A tryptophan in a loop near the end of the target's chain gives this site its most distinctive feature: a broad aromatic surface beside acidic and greasy neighbours. The target is the catalytic domain-containing protein of a formamidopyrimidine-DNA glycosylase from Bdellovibrionota, possibly one domain of it. Enzymes of this family remove oxidised bases from DNA. The binder is a nanobody. Structures and binding outcomes here are all computed; none is measured.

Target sequence: MKTVIIVSKCSRIIKLNSTEDWFEFHFKGVCAGEALRKVRLKGRKDFNIRLGEEYLMFVSLISCAGGVFTGEILKLKALAECWDRS

Starting binder, the first template: QVQLQESGGGLVQPGGSLRLSCAASGSITDNYFMGWYRQAPGKQREPVAISLLYGQTRYAEPVKGRFTISRDNAQNKVYLQMNSLKPEDTAVYYCWLFDPVLERNSWGQGTQVTVSS

Predicted complex (target, then binder):
């Protein structure tokens, strides 16, 4: 299982089922030699991901084709929490 | 174990500029944030600028447009260019490194910046 670290802002939420949604993030990067245009990640609803907020995410790869990384969020943290620890 | 060493602080007049440097050494992983916090007398330490992954940066609102963070990944160094300095920028500036895998913060000992006429 390959885990990738991604920091990005949530740009779209797409309903999936009672416990999970799809979340899209704008992302510039490379996966398996392809330039990425977006990241589409499955995640639990109880992660409480909000549109327009930034997250540090640990993601497993499902597929990487056509400039789209598709994966699953394993864990996350709001980016603001990473740099305010005082 | 990560060691951080700051340099470049000093006394400067309002409107002046300073450039801070920080070098990281020790057990550094492949993915980390580096950046700067500051602490003024009698105040809590606050974030200033952060260099994230993949060239991404973030700034605290009071310093946007005046401060620029940059990074040399080959040497594990981060820099803070501070322009148009104001008396309220007076603080001890701390270099900061965050390992997102271990969720561990590392701090430098700080360098004093004093902006005074």
């Amino acid at each position: 299982m390959k885990t990738v670290i991604i920091v990005s802002k949530c740009s779209r939420i797409i309903k999936l089922n009672s416990t999970e949604d799809w979340f899209e993030f704008h992302f510039k990067g490379v996966c398996a030699g392809e330039a990425l245009r977006k990241v589409r990640l499955k995640g639990r609803k109880d992660f409480n991901i909000r549109l327009g907020e930034e997250y540090l995410m640990f993601v497993s790869l499902i597929s990487c084709a056509g400039g789209v990384f598709t994966g699953e969020i394993l864990k996350l943290k709001a980016l603001a929490e990473c740099w305010d620890r005082s | 174990q990560v060691q951080l060493q700051e340099s470049g602080g000093g006394l400067v007049q309002p409107g002046g500029s300073l450039r801070l440097s920080c070098a990281a050494s020790g057990s550094i992983t492949d993915n980390y944030f580096m950046g700067w916090y500051r602490q003024a007398p009698g105040k809590q330490r606050e974030p200033v600028a952060i260099s994230l992954l993949y060239g991404q940066t973030r700034y605290a609102e009071p310093v946007k447009g005046r401060f620029t963070i940059s990074r040399d990944n080959a040497q594990n160094k981060v820099y803070l260019q501070m322009n148009s300095l104001k008396p309220e920028d007076t603080a001890v500036y701390y270099c900061w490194l965050f390992d997102p895998v271990l969720e561990r913060n590392s701090w430098g000992q700080g360098t004093q910046v004093t902006v005074s006429s």

Numbering runs sequentially along each chain. The tryptophan is the target's W83, next to D84 and S86. Helix residues L79, E81 and C82 lie nearby, as do strand residues I5, V7, E54, L56, F58 and K77. In the starting model, the binder's I50, P47, W96 and Y37 all pack on W83, while R58 and E103 form salt bridges with E54 and K77.

Each variant is compared with the current template. An edit joins the template only if the variant is predicted to bind better.

Variant 1: I50L/F98V

In the template, I50 in CDR2 packs on the target's W83, and F98 in CDR3 packs on C82. Both edits keep the side chains hydrophobic. Briefly: I50L/F98V and predicted binding?

Result: Impairs it, by a clear margin. The template stays. The model gives no reliable placement for L50 or V98, so their contacts can't be read. V98 is smaller than phenylalanine and may fill less space, but the pair doesn't show which edit matters.

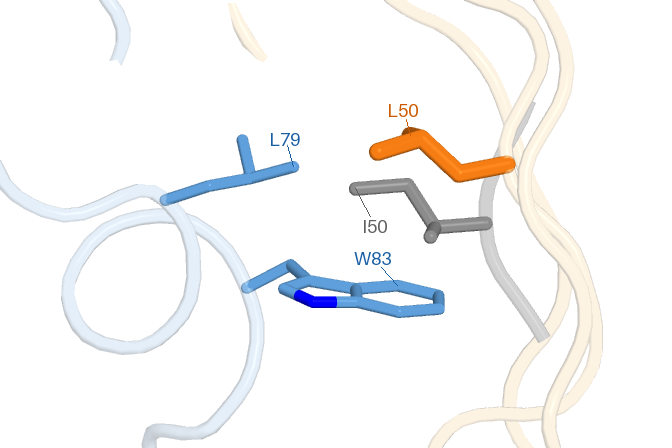
Close-up of I50L, with the old side chain in gray, the new one in orange and the target's L79 and W83 in blue. Throughout, dashed lines are the polar contacts of just the one model drawn; the text goes by what most predictions agree on, which may be fewer bonds.

Variant 2: F33K/P100V

F33 in CDR1 packs on the target's V7 and L79; P100 in CDR3 packs on L56. One edit brings in a positive charge, the other a branched hydrophobic side chain. Does the F33K/P100V variant lose predicted affinity for the target?

Result: Yes, much affinity is predicted to be lost. The template is unchanged. The new contacts are too uncertain to describe. A charged lysine probably suits greasy V7 and L79 poorly, though this pair alone can't assign the blame.

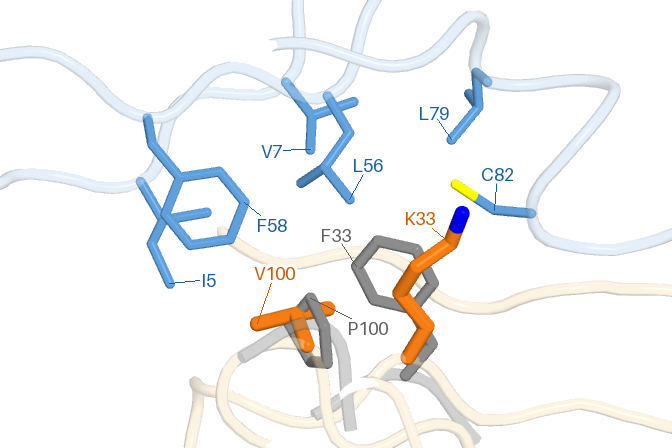
Close-up of F33K and P100V laid onto the earlier design's pose, with the target's I5, V7, L56, F58, L79 and C82.

Variant 3: L52F

L52 in CDR2 packs on the target's L79. The edit swaps a flexible aliphatic side chain for a larger aromatic one. Is L52F expected to increase the affinity of the binder for the target?

Result: No; a clear decrease is expected, and L52 stays. The interface model is too unsure to show where F52 goes. The extra bulk may fit badly beside L79.

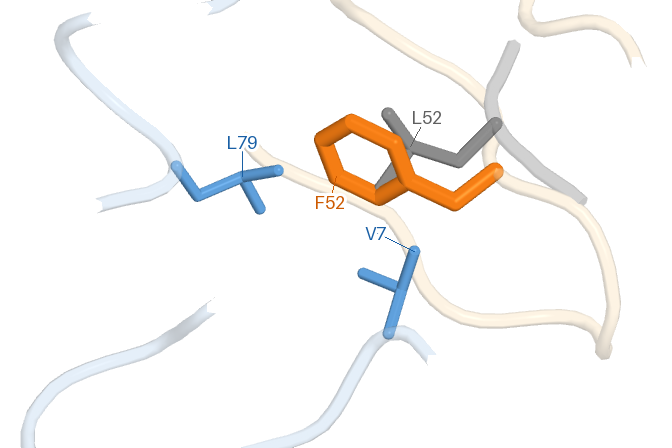
Close-up of L52F with the target's V7 and L79.

Variant 4: T29S/L102R

T29 in CDR1 and L102 in CDR3 have no steady contact with the target. The first edit trims a small polar side chain; the second replaces a hydrophobic one with a positive charge. Would T29S/L102R likely compromise the hold of the binder on the target?

Result: Unlikely; the predicted hold stays about the same, and neither edit is carried forward. S29 and R102 also lack steady contacts, which fits the small effect. Elsewhere, L52 gains packing on W83 and L53 on V7, without a predicted benefit.

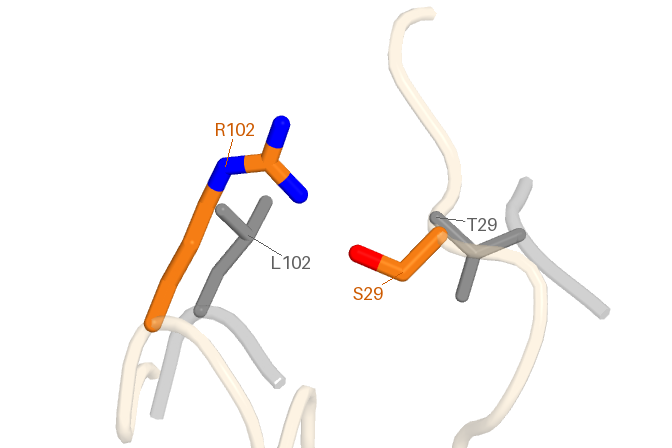
Close-up of T29S and L102R, with no target residue close enough to be drawn.

Variant 5: L53T

L53 in CDR2 packs on the target's I5. Threonine is smaller and carries a polar hydroxyl. Briefly: L53T and predicted binding?

Result: Impairs it, severely. The template keeps L53. No dependable contacts emerge for T53. The likely reason is that threonine offers less hydrophobic surface to I5.

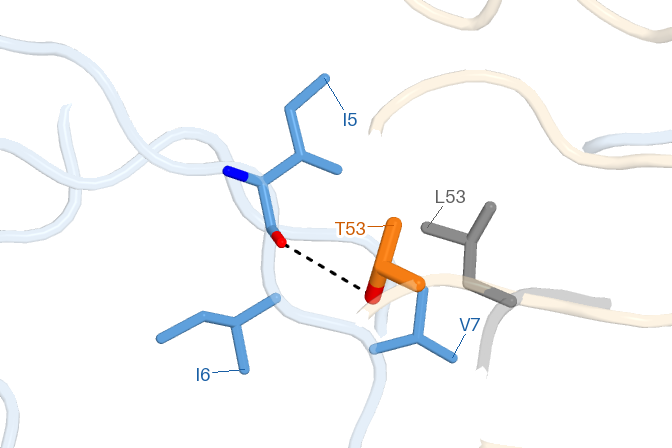
Close-up of L53T with the target's I5, I6 and V7.

Variant 6: P100V

P100 in CDR3 packs on the target's L56. Here its replacement by valine is tested alone. Does the P100V variant lose affinity for the target?

Result: No, it is predicted to gain affinity, plainly. V100 joins the template. It still packs on L56, while F33 gains a contact with C82 and Y54 loses its packing on F27. Valine keeps the position hydrophobic, which probably suits L56, but the contacts don't fully explain the gain. Since this edit helps alone, F33K becomes the likely culprit in variant 2.

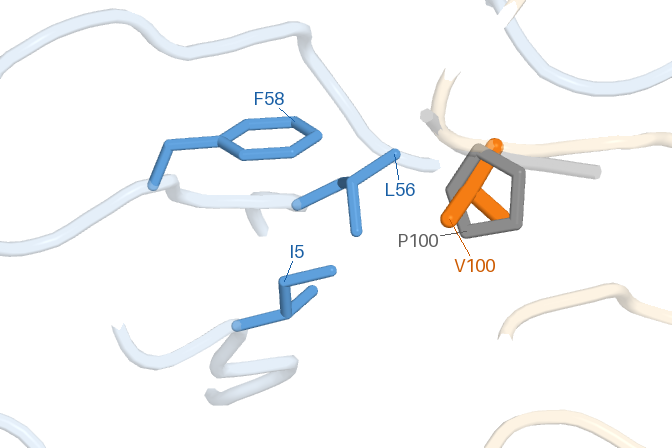
Close-up of P100V with the target's I5, L56 and F58.

Variant 7: I50R/F98D

I50 packs on the target's W83 and F98 on C82. Both hydrophobic side chains now give way to charged ones, positive at 50 and negative at 98. Is I50R/F98D expected to increase the affinity of the binder for the target?

Result: No; a large decrease is expected, so the template stands. The model can't place either new side chain with confidence. Charge probably replaces hydrophobic packing poorly here, but the two effects can't be separated.

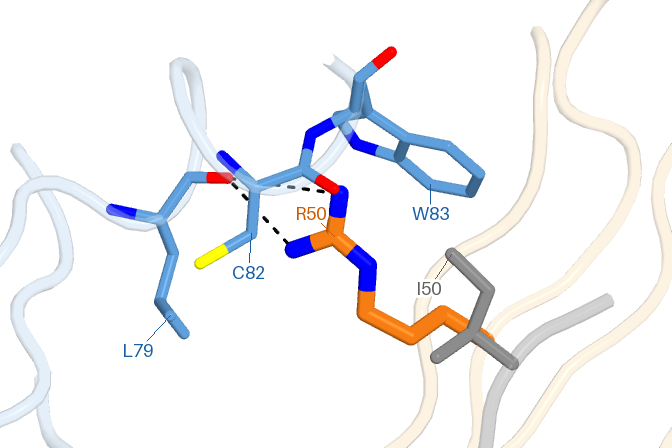
Close-up of I50R with the target's L79, C82 and W83.

Variant 8: Q56R/N105S

Q56 in CDR2 only grazes the target's V7, and N105 in CDR3 only grazes C82. The edits add a long positive side chain at 56 and a shorter polar one at 105. Would Q56R/N105S likely compromise the hold of the binder on the target?

Result: Yes, it likely compromises it badly, and neither edit is kept. Yet R56 forms a salt bridge with E54 and a hydrogen bond to the backbone of V7. S105 has no steady contact, N31 loses I5 and F33 loses L56. Those losses may outweigh the new polar contacts, but neither edit can be blamed alone.

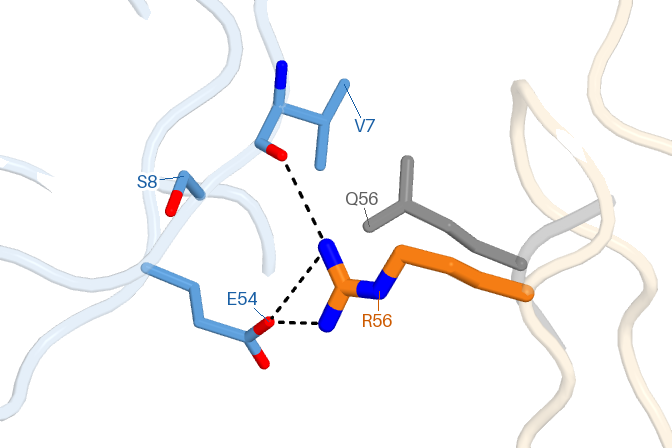
Close-up of Q56R with the target's V7, S8 and E54.

Variant 9: Q56L

Q56 has only a marginal contact with the target's V7. Leucine offers a hydrophobic side chain instead. Briefly: Q56L and predicted binding?

Result: Impairs it, clearly. The template keeps Q56. L56 does pack on V7, Y54 packs on F27, and E103 gains a salt bridge with K75. These gains don't explain the poorer prediction.

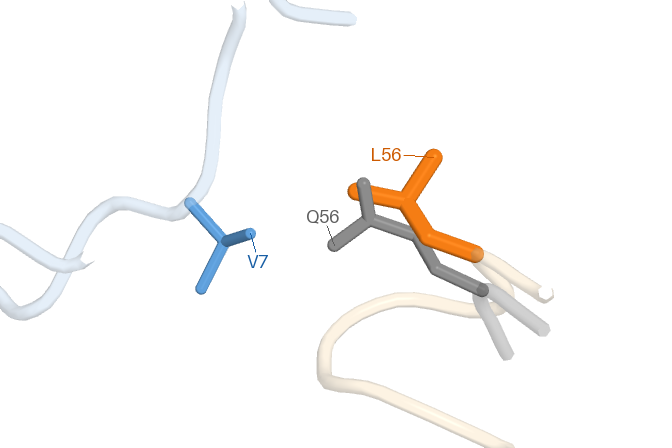
Close-up of Q56L with the target's V7.

Variant 10: T29S

T29 makes no steady contact with the target. The small polar change now stands alone. Does the T29S variant lose affinity for the target?

Result: No, affinity is predicted to be about the same, so the edit isn't carried forward. S29 makes no steady contact either, which plausibly accounts for the lack of effect.

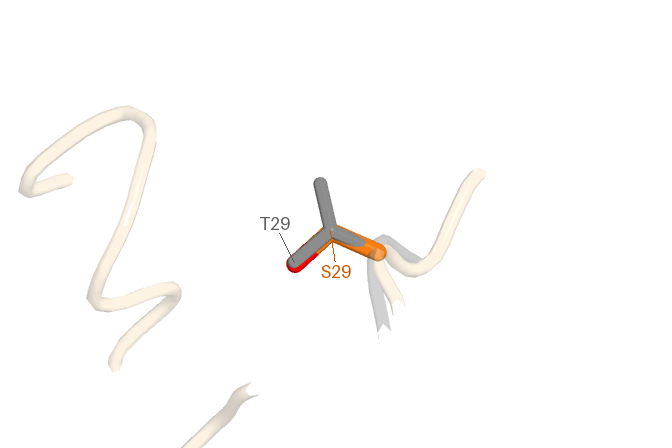
Close-up of T29S, with no target residue close enough to be drawn.

Variant 11: N31V/F33Y

N31 packs on the target's I5, and F33 packs on V7, L56, L79 and C82. The edits make 31 hydrophobic and add a hydroxyl to the aromatic ring at 33. Is N31V/F33Y expected to increase the affinity of the binder for the target?

Result: No; a large decrease is expected, and the template stays. The new contacts can't be read reliably. Tyrosine's polar hydroxyl may be unwelcome among hydrophobic neighbours, but N31V could also contribute.

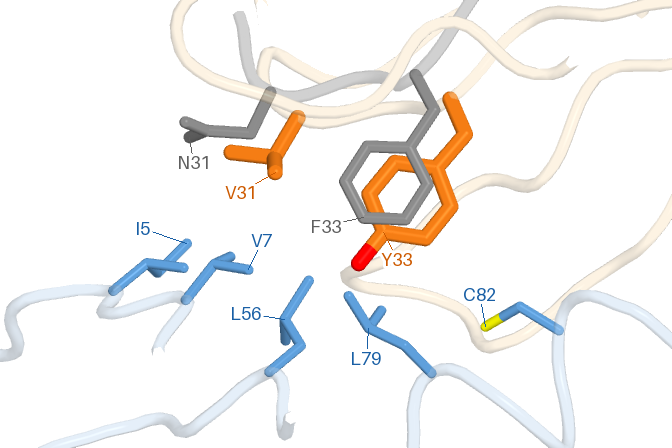
Close-up of F33Y and N31V with the target's I5, V7, L56, L79 and C82.

Variant 12: T29S/N105R

T29 has no steady target contact, and N105 only brushes C82. The edits pair the small change at 29 with a long, positive side chain at 105. Would T29S/N105R likely compromise the hold of the binder on the target?

Result: Unlikely; the hold would probably tighten, plainly. S29 and R105 both join the template. R105 forms a salt bridge with D84 and hydrogen bonds to the backbone of E81 and C82, despite the like charge of nearby K77. W96 also gains a hydrogen bond to D84. Attraction to D84 is the likely reason, as T29S alone has no predicted effect.

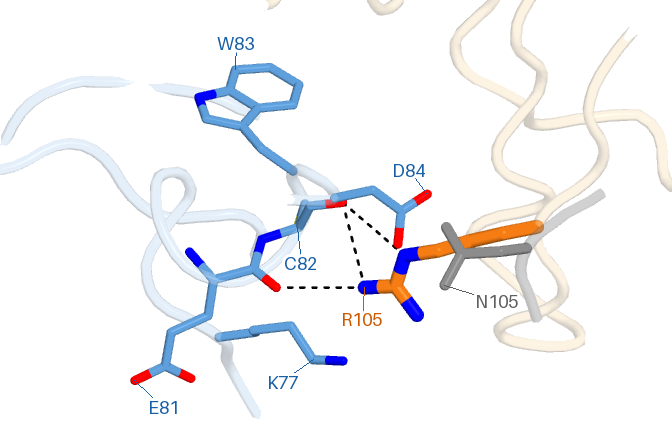
Close-up of N105R with the target's K77, E81, C82, W83 and D84.

Variant 13: R105T

R105 bonds with D84 and with the backbone of E81 and C82. Threonine is short and uncharged. Briefly: R105T and predicted binding?

Result: Impairs it, clearly, so R105 stays. T105 has no steady contact. W96 loses its hydrogen bond to D84, W107 its packing there, and F33 its packing on W83; L52 gains L79. Losing the charge that pairs with D84 probably explains the drop.

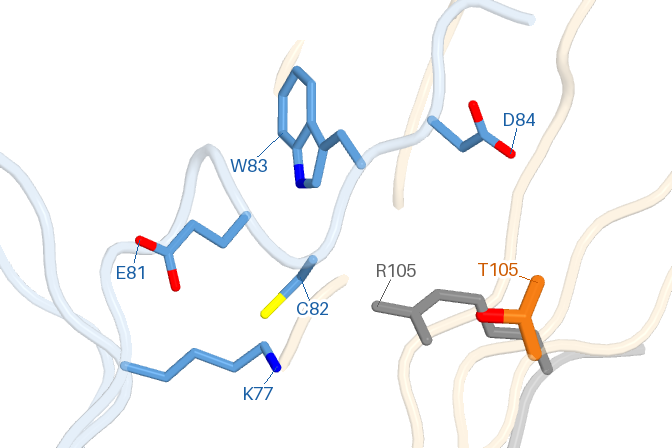
Close-up of R105T with the target's K77, E81, C82, W83 and D84.

Variant 14: Q56Y

Q56 barely meets the target's V7. Tyrosine brings a large aromatic side chain with a hydroxyl. Does the Q56Y variant lose affinity for the target?

Result: Yes, a large loss is predicted, and Q56 remains. Y56 packs on F27 and hydrogen-bonds to the backbone of K28. However, F33 and L52 lose W83, and Q44 loses its packing on S86, though L52 gains L79 and Y54 gains F27. Tyrosine's bulk may disturb the wider interface.

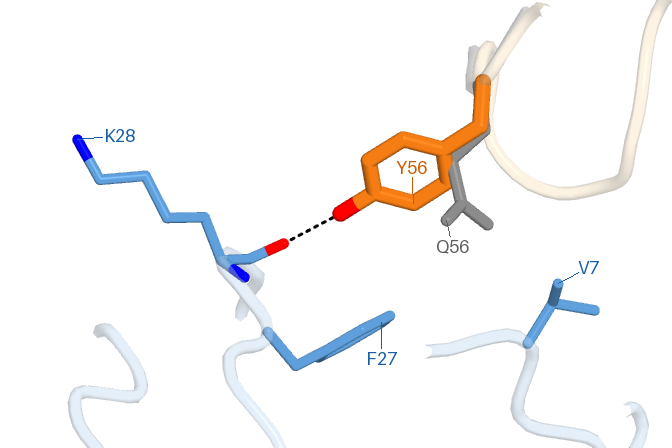
Close-up of Q56Y with the target's V7, F27 and K28.

Variant 15: F98D

F98 packs on the target's C82. Its replacement by a negatively charged side chain is now tested alone. Is F98D expected to increase the affinity of the binder for the target?

Result: No; a large decrease is expected. F98 stays. D98 hardly reaches C82, F33 loses W83, and Y37 loses its contacts with D84. P47 gains W83, L52 gains L79 and Y54 gains F27, evidently without compensating. Aspartate's lack of aromatic bulk is a likely cause.

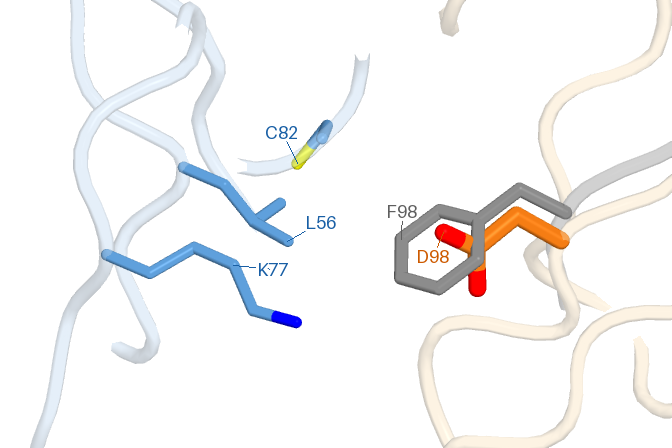
Close-up of F98D with the target's L56, K77 and C82.

Variant 16: R58H

R58 in CDR2 forms a salt bridge with the target's E54. Histidine is shorter and aromatic. Would R58H likely compromise the hold of the binder on the target?

Result: Unlikely; the predicted hold stays about the same, and the template keeps R58. The salt bridge goes, but H58 packs on W83, an aromatic contact that may offset it. Y54 gains F27, while F33 loses L56 and W83 and Q44 loses S86.

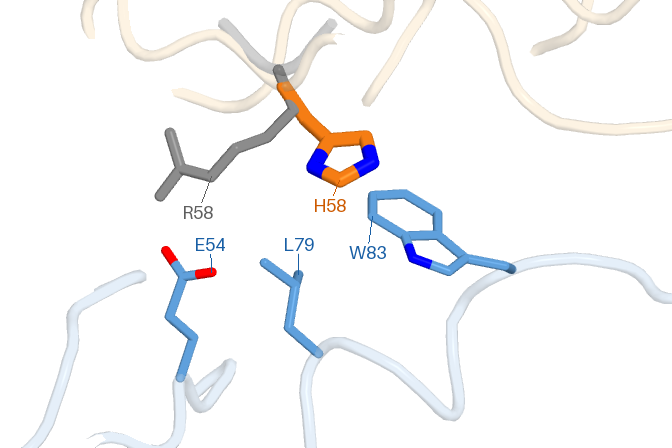
Close-up of R58H with the target's E54, L79 and W83.

Variant 17: F33L

F33 packs on the target's V7, L56, L79, C82 and W83. Leucine remains hydrophobic but lacks the ring. Briefly: F33L and predicted binding?

Result: Impairs it, severely, so F33 stays. L33 keeps only L56 and C82. N31 loses I5, Y37 loses D84 and Q44 loses S86, while P47 gains W83 and W96 gains C82. Leucine's smaller, non-aromatic side chain probably covers too little of the site.

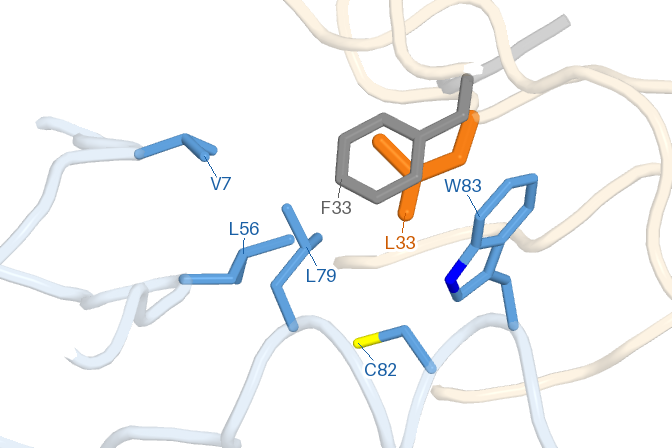
Close-up of F33L with the target's V7, L56, L79, C82 and W83.

Variant 18: N31D/F98I

N31 packs on the target's I5 and F98 on C82. The edits add a negative charge at 31 and replace an aromatic ring with a branched aliphatic chain at 98. Does the N31D/F98I variant lose affinity for the target?

Result: Yes, a large loss is predicted, and the template is unchanged. D31 still packs on I5, but I98 has no steady contact. F33 loses W83, Y37 loses D84 and Q44 loses S86, despite gains by P47, L52 and Y54. Losing the ring at 98 may matter, though N31D isn't excluded.

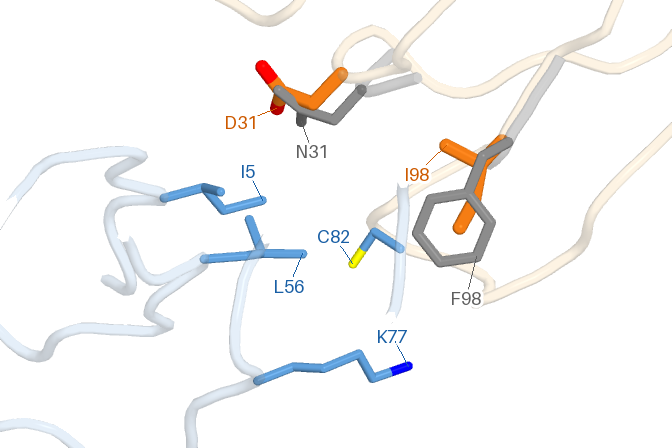
Close-up of N31D and F98I with the target's I5, L56, K77 and C82.

The best design overall is the template carrying T29S, P100V and N105R. It is predicted to bind far better than the starting binder, with moderate confidence in its modelled interface.

Final binder: QVQLQESGGGLVQPGGSLRLSCAASGSISDNYFMGWYRQAPGKQREPVAISLLYGQTRYAEPVKGRFTISRDNAQNKVYLQMNSLKPEDTAVYYCWLFDVVLERRSWGQGTQVTVSS

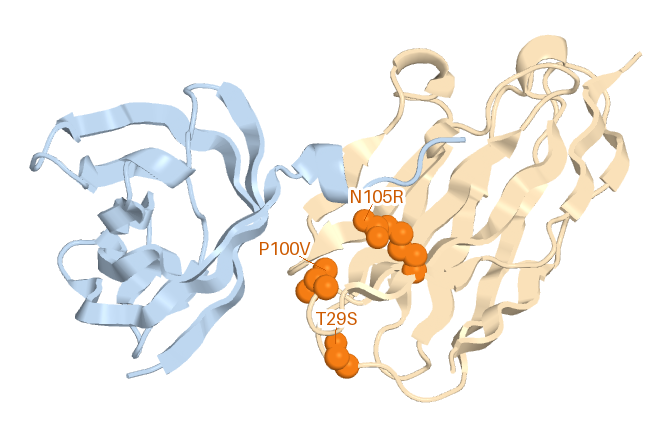
The whole final complex, with the target in pale blue, the binder in pale orange and the side chains that differ from the start as orange spheres.

What this target wants from a binder

The predictions favor a hydrophobic core edged with well-placed charge. Phenylalanine at 33 spans V7, L56, L79, C82 and W83; leucine alone is much worse there, and the lysine and tyrosine variants also fare badly, though in pairs. Phenylalanine at 98 suits C82: aspartate fails alone, while valine and isoleucine are tested only in losing pairs. Leucines at 52 and 53 are favored over phenylalanine and threonine respectively, and valine at 100 over proline beside L56. Isoleucine at 50 packs on W83, but its replacements are tested only alongside changes at 98.

At 105, the predictions favor a long positive side chain that reaches D84, and threonine loses that benefit. At 58, arginine and histidine appear interchangeable, so the salt bridge with E54 seems dispensable. Position 29 tolerates serine.

Position 56 is a caution: arginine, leucine and tyrosine all gain contacts, yet every variant carrying them is predicted to bind worse, the arginine one alongside N105S. The predictions therefore favor leaving glutamine there, and avoiding charge or lost bulk in the hydrophobic core. A new contact helps only if the rest of the interface holds.